# Swapping side chains on a minibinder for a DUF1330 protein

At the end of a helix in a DUF1330 domain-containing protein from Actinomycetes sits a threonine with plenty to offer a partner: a hydroxyl and a backbone for hydrogen bonding, and a methyl group for packing. That protein is our target, and a 63-residue minibinder is modelled with its strands lying over the threonine.

Target sequence: MTVRLCALLWPHDGKDTELRRYEDAVLPLLTEHGGTLVARETVTRTSPDDPLEIHVLEFRDQAGLDGYLTDPRRLALEDDRVRAIARSQVLRLRA

Starting binder: SLEEEYRLASKKIVKEIAKLEKEGKIDKKVKRVFDEDLNAFIHIIPLKDGTEVKLKLPYVLHL

Folding the sequences together gives this model.
Amino acid sequence: MTVRLCALLWPHDGKDTELRRYEDAVLPLLTEHGGTLVARETVTRTSPDDPLEIHVLEFRDQAGLDGYLTDPRRLALEDDRVRAIARSQVLRLRA
Amino acid sequence: SLEEEYRLASKKIVKEIAKLEKEGKIDKKVKRVFDEDLNAFIHIIPLKDGTEVKLKLPYVLHL
Repeated sequence: MTVRLCALLWPHDGKDTELRRYEDAVLPLLTEHGGTLVARETVTRTSPDDPLEIHVLEFRDQAGLDGYLTDPRRLALEDDRVRAIARSQVLRLRA
Repeated sequence: SLEEEYRLASKKIVKEIAKLEKEGKIDKKVKRVFDEDLNAFIHIIPLKDGTEVKLKLPYVLHL
């Protein structure tokens, strides 16, 4: 069953570049797990309540999402993620 | 916290896999199995001596 997700990402103050760099490093791993980056949008933020980036991801199945979440190459960057991303929210979308 | 637990587990998994690879001890590809009771992924590293190393990663859906 196809899995569709929308991710909303908020950087720590002054960490916009670091957020982009982290995402640039992990998003290419999607294709190895049957995932597709359907959209990557940068928000024109008018307040800290706005996310910086919005991603729409699609995986062929749940195993693909699970593989991406647990990929050691992604886990190796967790410190970078923590330093760059203050908050994230994931919405499950109807397929 | 769950986020701190996840961060520490991530580092332990990466470190252990790197160590075992460098020592040439890994037999087969690392397997990942979801444990519903623990709400966590179990990384299973099969070793050439026939044993396995199992490492828990708490489930956190963040992208």

Every structure and every effect on binding here is computed, not measured.

At the start, the binder's Arg32, Phe41, His43 and Leu57 surround that threonine, Thr70. The binder's first helix follows the target helix carrying Leu75, Glu78 and Asp79, while its tail reaches a hydrophobic patch formed by the target's Leu5, Ala7, Leu57, Tyr68 and Val90. Each variant is built on the running best, initially the starting binder, and swaps always refer to binder residues.

## His43Asn and Leu63Tyr

Introducing His43Asn and Leu63Tyr is predicted to lower binding sharply. His43, on the second strand, rests against the target's Thr70 and hydrogen bonds to its backbone, while the terminal Leu63 occupies the hydrophobic patch. The variant cannot be placed reliably on the target, so its contacts are unknown. Asparagine may offer too little surface, or tyrosine too much bulk. The starting binder stays.

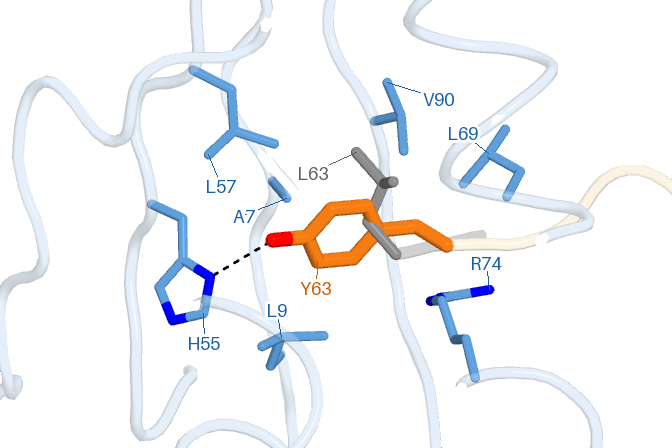
Leu63Tyr near the target's Ala7, Leu57 and Val90, with the old side chain in gray, the new one in orange and target residues in blue. The close-ups each come from a single predicted structure, whose polar contacts are dashed; the description keeps to bonds found in a majority of the models.

## His62Asn and Leu63Ile

His62Asn with Leu63Ile improves predicted binding. In the tail, Asn62 trades histidine's side-chain hydrogen bond to the target's Arg81 for one to Arg74. It still lies against Arg81, and its backbone bonds to both arginines. Ile63 covers the same patch as leucine, without leucine's backbone bond to Arg81. Asparagine's amide oxygen is a natural partner for arginine, though either swap could be responsible. Both enter the running best.

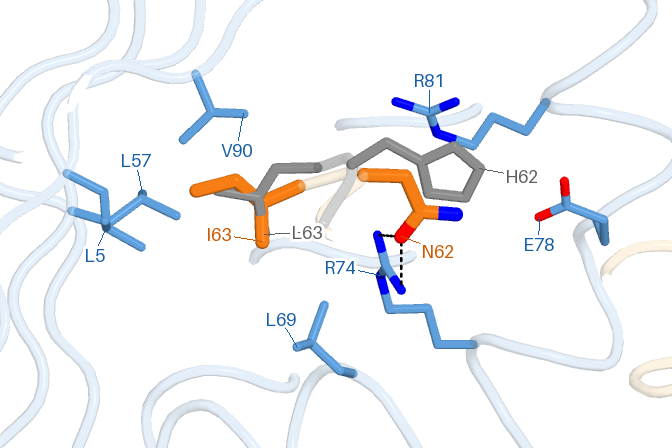
Leu63Ile and His62Asn with the target's Leu5, Leu57, Arg74, Arg81 and Val90.

## Ser10Thr and Leu57Lys

Against the running best, Ser10Thr with Leu57Lys likely loses on predicted binding, and by a wide margin. On the first helix, Thr10 keeps serine's contact with the target's Leu75 and adds Glu78. On the third strand, Lys57 still meets Leu75 but lets go of Thr70. Other contacts vanish too, including the bond from the binder's His43 to Thr70's backbone. A charge beside Leu75 may be costly, as may a branched threonine in a helix. Neither swap is kept.

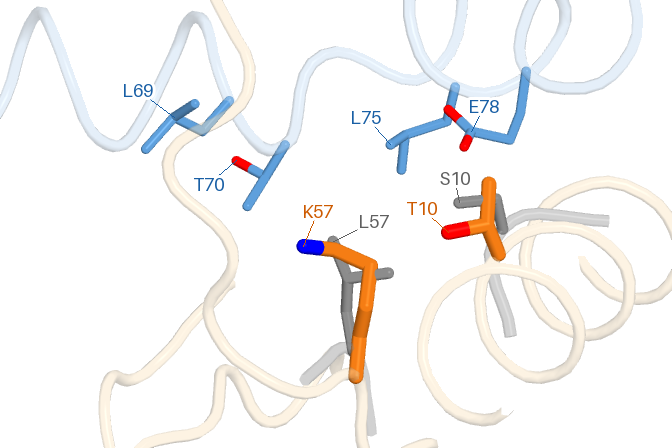
Leu57Lys and Ser10Thr beside the target's Leu69, Thr70, Leu75 and Glu78.

## Asp37Lys and Val60Met

Here Asp37Lys and Val60Met raise predicted binding. Both sit in loops. Position 37 has no lasting contact with the target before or after, and Met60 only grazes the target's Leu69, as valine does. The contacts do not explain the gain. Both swaps are carried forward.

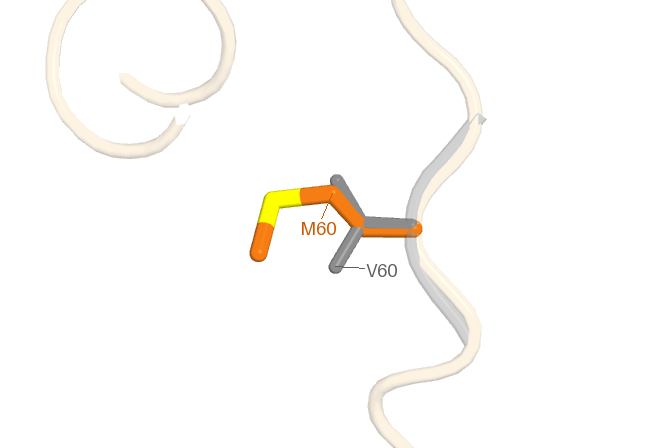
Val60Met, with no target residue close enough to be drawn.

## Ser10Ala

If Ser10Ala is introduced, binding is expected to stay about the same. Alanine keeps the contact with the target's Leu75 and picks up Glu78, while the binder's Asn62 loses its backbone bond to the target's Arg81. Serine's hydroxyl appears dispensable on this face of the helix. With nothing gained, Ser10 stays.

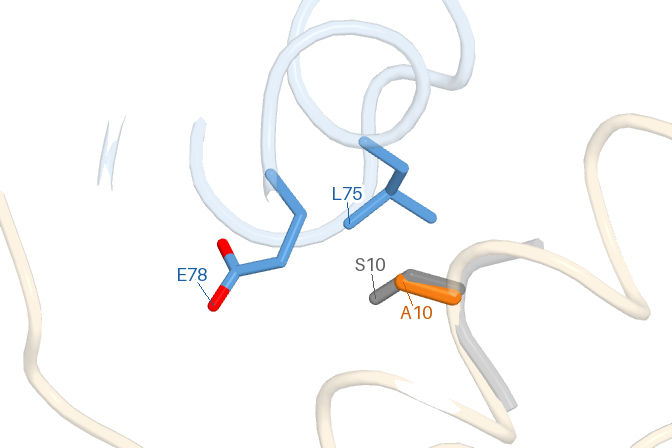
Ser10Ala next to the target's Leu75 and Glu78.

## His43Arg

Were the binder to take on His43Arg, the predicted result would be a large loss of binding. Histidine's compact ring sits on the target's Thr70, whereas the arginine variant has no dependable bound arrangement. As the only swap, it suggests that a long, charged side chain fits this strand position poorly. It is dropped.

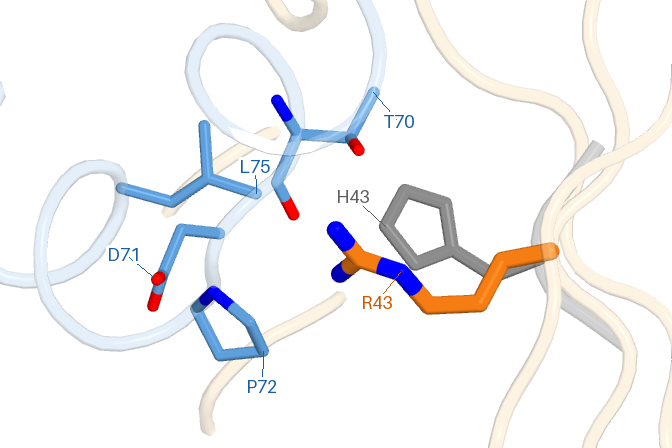
His43Arg laid onto the earlier design's pose, near the target's Thr70, Asp71, Pro72 and Leu75.

## Asn62Ala

Introducing Asn62Ala is expected to lower binding steeply. Alanine retains the backbone hydrogen bond to the target's Arg74, but the side-chain bond disappears, along with this residue's hold on Arg81. The tail seems to need a side chain here that is large enough to engage at least one of the arginines. Asn62 remains.

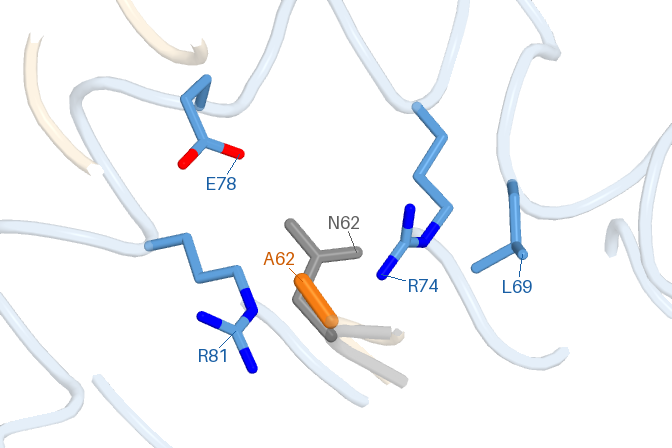
Asn62Ala among the target's Leu69, Arg74, Glu78 and Arg81.

## Lys11Ala and Phe41Leu

Lys11Ala with Phe41Leu greatly weakens modelled binding. Removing Lys11 costs the first helix a salt bridge to the target's Asp79. Leu41, on the second strand, touches the target's Asp66 and Thr70 as phenylalanine does, yet the binder's Arg32 and His43 both lose hydrogen bonds to Thr70. New packing elsewhere apparently cannot compensate. The missing charge pair and a shifted sheet are both plausible causes, and both swaps are discarded.

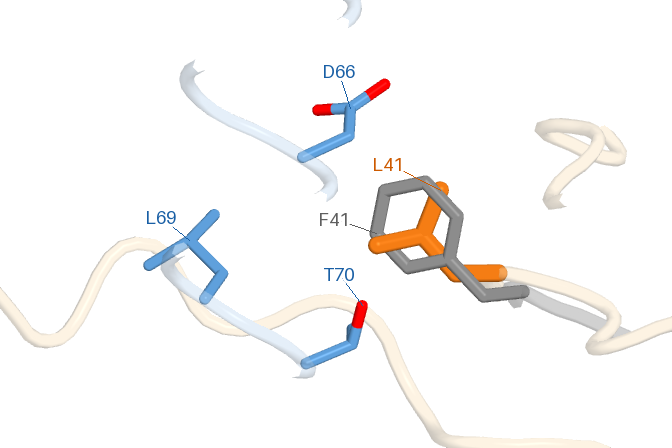
Phe41Leu beside the target's Asp66, Leu69 and Thr70.

## Leu61Tyr

Against the running best, Leu61Tyr likely loses on computed binding. Leu61 nestles in the tail among the target's Leu65, Leu69 and Val90. Tyrosine reaches only Val90, and the binder's Ile63 slips away from the target's Tyr68. A rigid ring with a polar tip probably matches this greasy surface less well, so leucine stays.

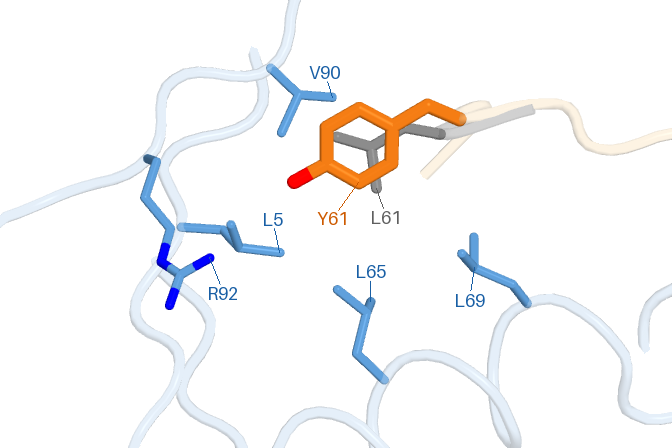
Leu61Tyr with the target's Leu5, Leu65, Leu69, Val90 and Arg92.

## His43Phe

Here His43Phe raises predicted binding. Phenylalanine still rests on the target's Thr70, although its ring cannot make histidine's hydrogen bond to the backbone. The binder's Arg32 takes up that role, switching from Thr70's side chain to its backbone. The binder's Phe41 also gains the target's Leu69, while binder residues Ile13 and Leu57 ease off Leu75 and Thr70, respectively.

A nonpolar ring may serve well here because a neighbour can satisfy the backbone instead. Phe43 joins the running best.

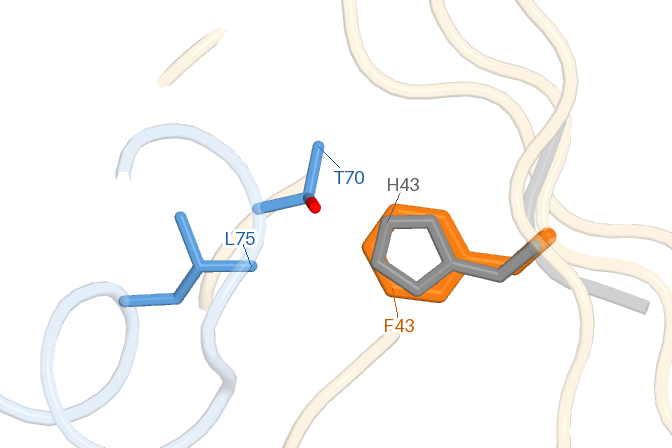
His43Phe next to the target's Thr70 and Leu75.

## Asn62Tyr and Ile63Met

If Asn62Tyr and Ile63Met are introduced, predicted binding stays about the same. Tyr62 leans on the target's Arg81 but gives up asparagine's hydrogen bonds to Arg74, which now bonds to the binder's Tyr6. Met63 covers the hydrophobic patch and extends to the target's Leu65, while the binder's Phe41 leaves the target's Leu69. Gains and losses may cancel. The running best keeps Asn62 and Ile63.

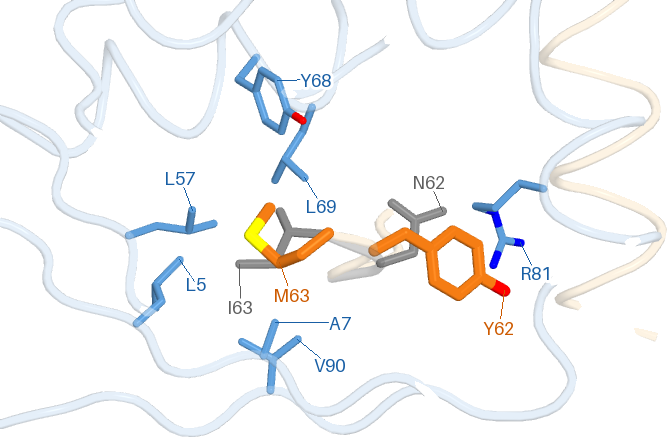
Ile63Met and Asn62Tyr with the target's Leu5, Ala7, Tyr68, Arg81 and Val90.

## Ile13Arg

Were the binder to take on Ile13Arg, the result would be a severe loss of predicted binding. Ile13, on the first helix, only brushes the target's Leu75, yet with arginine no convincing complex emerges. So light a contact hardly explains the drop. The charge may be unwelcome near Leu75, or it may disturb the binder's own packing. Ile13 is retained.

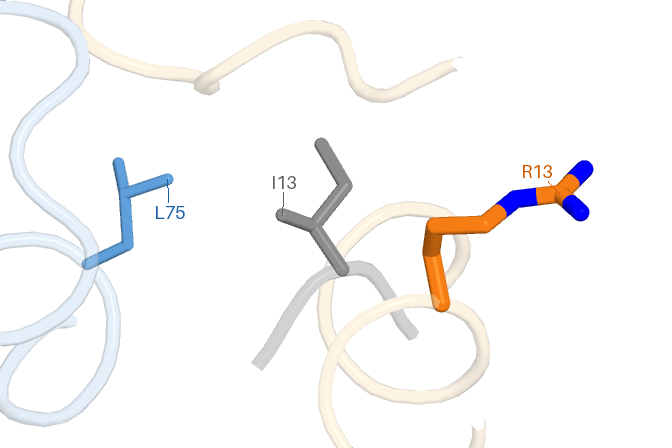
Ile13Arg laid onto the earlier design's pose, beside the target's Leu75.

## Leu57Val and Leu61Phe

Introducing Leu57Val and Leu61Phe is predicted to lower binding. Shortened to valine, binder position 57 no longer reaches the target's Leu75. Phe61 keeps the target's Leu65 and Val90 but exchanges Leu69 for Leu5, and the binder's Arg32 trades packing for extra hydrogen bonds. Less hydrophobic cover on Leu75 and Leu69 could account for the decline, though the swaps cannot be separated. Both leucines stay.

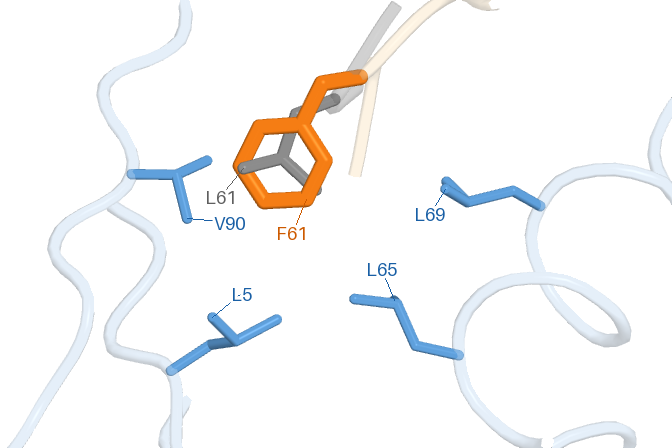
Leu61Phe among the target's Leu5, Leu65, Leu69 and Val90.

## Leu2Ile and Ser10Ala

Leu2Ile with Ser10Ala has essentially no effect on predicted binding. Position 2, at the start of the first helix, makes no sustained contact with either side chain. Ala10 holds the target's Leu75 but this time loses Glu78, which suggests that this particular Glu78 contact matters little. The running best is unchanged.

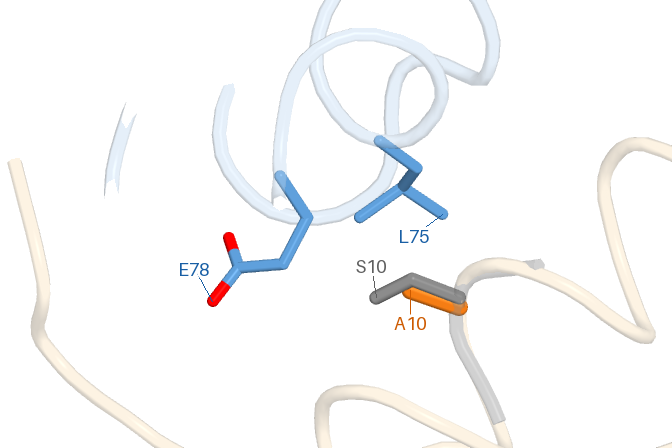
Ser10Ala with the target's Leu75 and Glu78.

## Val14Leu and Phe41Gly

Against the running best, Val14Leu with Phe41Gly likely loses heavily on modelled binding. On the helix, Leu14 meets the same target residues as valine: Pro72, Leu75 and Ala76. Gly41 abandons the ring's contacts with the target's Asp66, Leu69 and Thr70. Glycine also tends to destabilize strands, making it the likelier culprit, although crowding by leucine is possible. Neither is adopted.

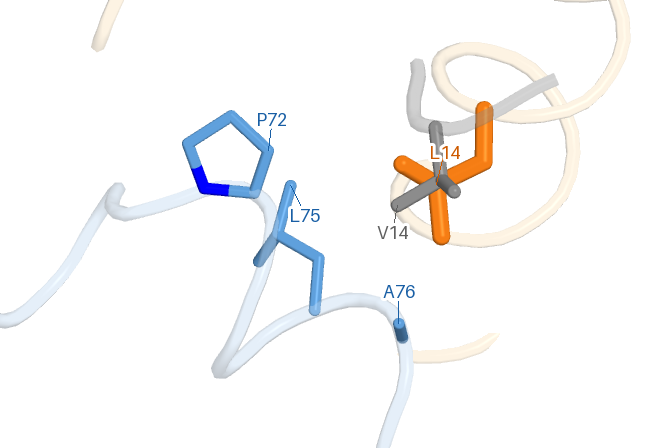
Val14Leu beside the target's Pro72, Leu75 and Ala76.

## Lys11Arg and Phe43Lys

Here Lys11Arg and Phe43Lys lower predicted binding drastically. Beforehand, Lys11 pairs with the target's Asp79 and Phe43 covers Thr70. Afterwards, the binder's placement is too uncertain to interpret. Arginine could in principle preserve the salt bridge, so suspicion falls on Lys43, which echoes the long, positive side chain of His43Arg. Both swaps are set aside.

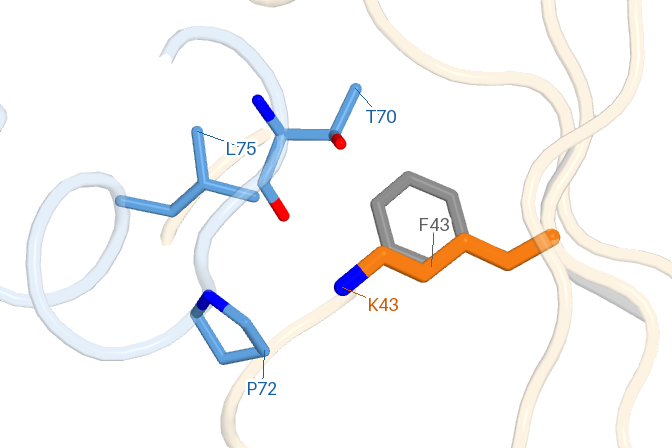
Phe43Lys laid onto the earlier design's pose, near the target's Thr70, Pro72 and Leu75.

## Met60Trp and Asn62Asp

If Met60Trp and Asn62Asp are introduced, binding is expected to weaken greatly. Trp60 only skims the target's Leu69, as methionine does, and also brushes Glu78. Asp62 forms a salt bridge with the target's Arg74 and stays against Arg81, but brings its negative charge close to Glu78. That repulsion, or the cost of stripping water from a carboxylate, may outweigh the new bridge, and the bulky tryptophan could contribute. Met60 and Asn62 stay.

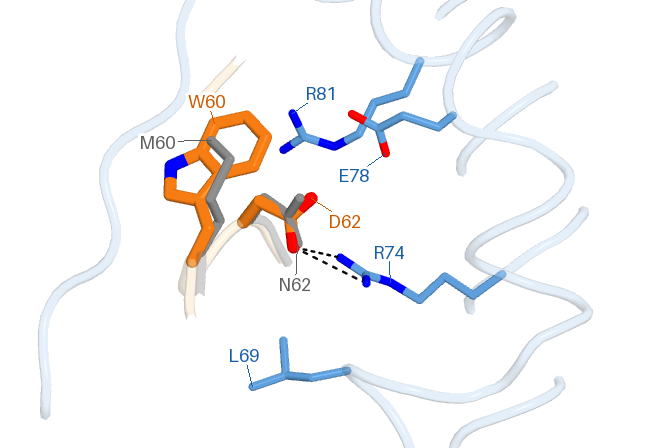
Asn62Asp and Met60Trp with the target's Leu69, Arg74, Glu78 and Arg81.

## Arg7Gln and Phe43Tyr

Were the binder to take on Arg7Gln and Phe43Tyr, the computed result would be a major loss of binding. Arg7, on the first helix, lies along the target's Glu78 and forms a salt bridge with Asp79, which neutral glutamine cannot do. Tyrosine adds a hydroxyl to the ring over the target's Thr70. The variant yields no trustworthy complex, and either change might be to blame. Neither is kept.

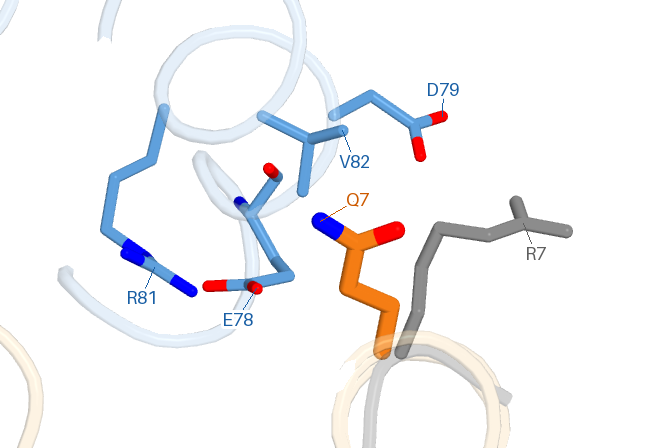
Arg7Gln laid onto the earlier design's pose, near the target's Glu78, Asp79, Arg81 and Val82.

## The final design

The overall best carries Asp37Lys, His43Phe, Val60Met, His62Asn and Leu63Ile. It is predicted to bind far better than the starting binder, and its interface is modelled with confidence.

Final binder: SLEEEYRLASKKIVKEIAKLEKEGKIDKKVKRVFDEKLNAFIFIIPLKDGTEVKLKLPYMLNI

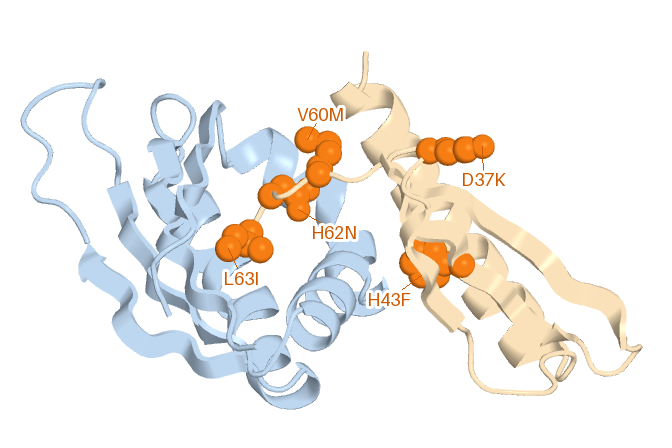
The whole final complex, with the target in pale blue, the binder in pale orange and side chains that differ from the start as orange spheres.

## What this target wants from a binder

Around the target's Thr70, the predictions favor phenylalanines at binder positions 41 and 43, with Arg32 supplying a hydrogen bond to the target backbone. Arginine at 43 is strongly disfavored. Asparagine, lysine and tyrosine there, and smaller residues at 41, also fare badly, though only ever tested alongside another swap.

Along the target's Leu75, they favor uncharged neighbours: serine or alanine at binder position 10, with Ile13, Val14 and Leu57. Positive charge appears better placed at 7 and 11, opposite the target's Asp79, than at 13 or 57.

In the tail, they favor leucine over aromatic rings at 61, and a nonaromatic hydrophobic residue such as isoleucine at 63 to fill the patch around the target's Val90. Position 62 does best with a neutral side chain that can lie against the target's Arg81, such as asparagine, which also bonds to Arg74. The predictions argue against trimming it to alanine, and probably against giving it a negative charge so near the target's Glu78.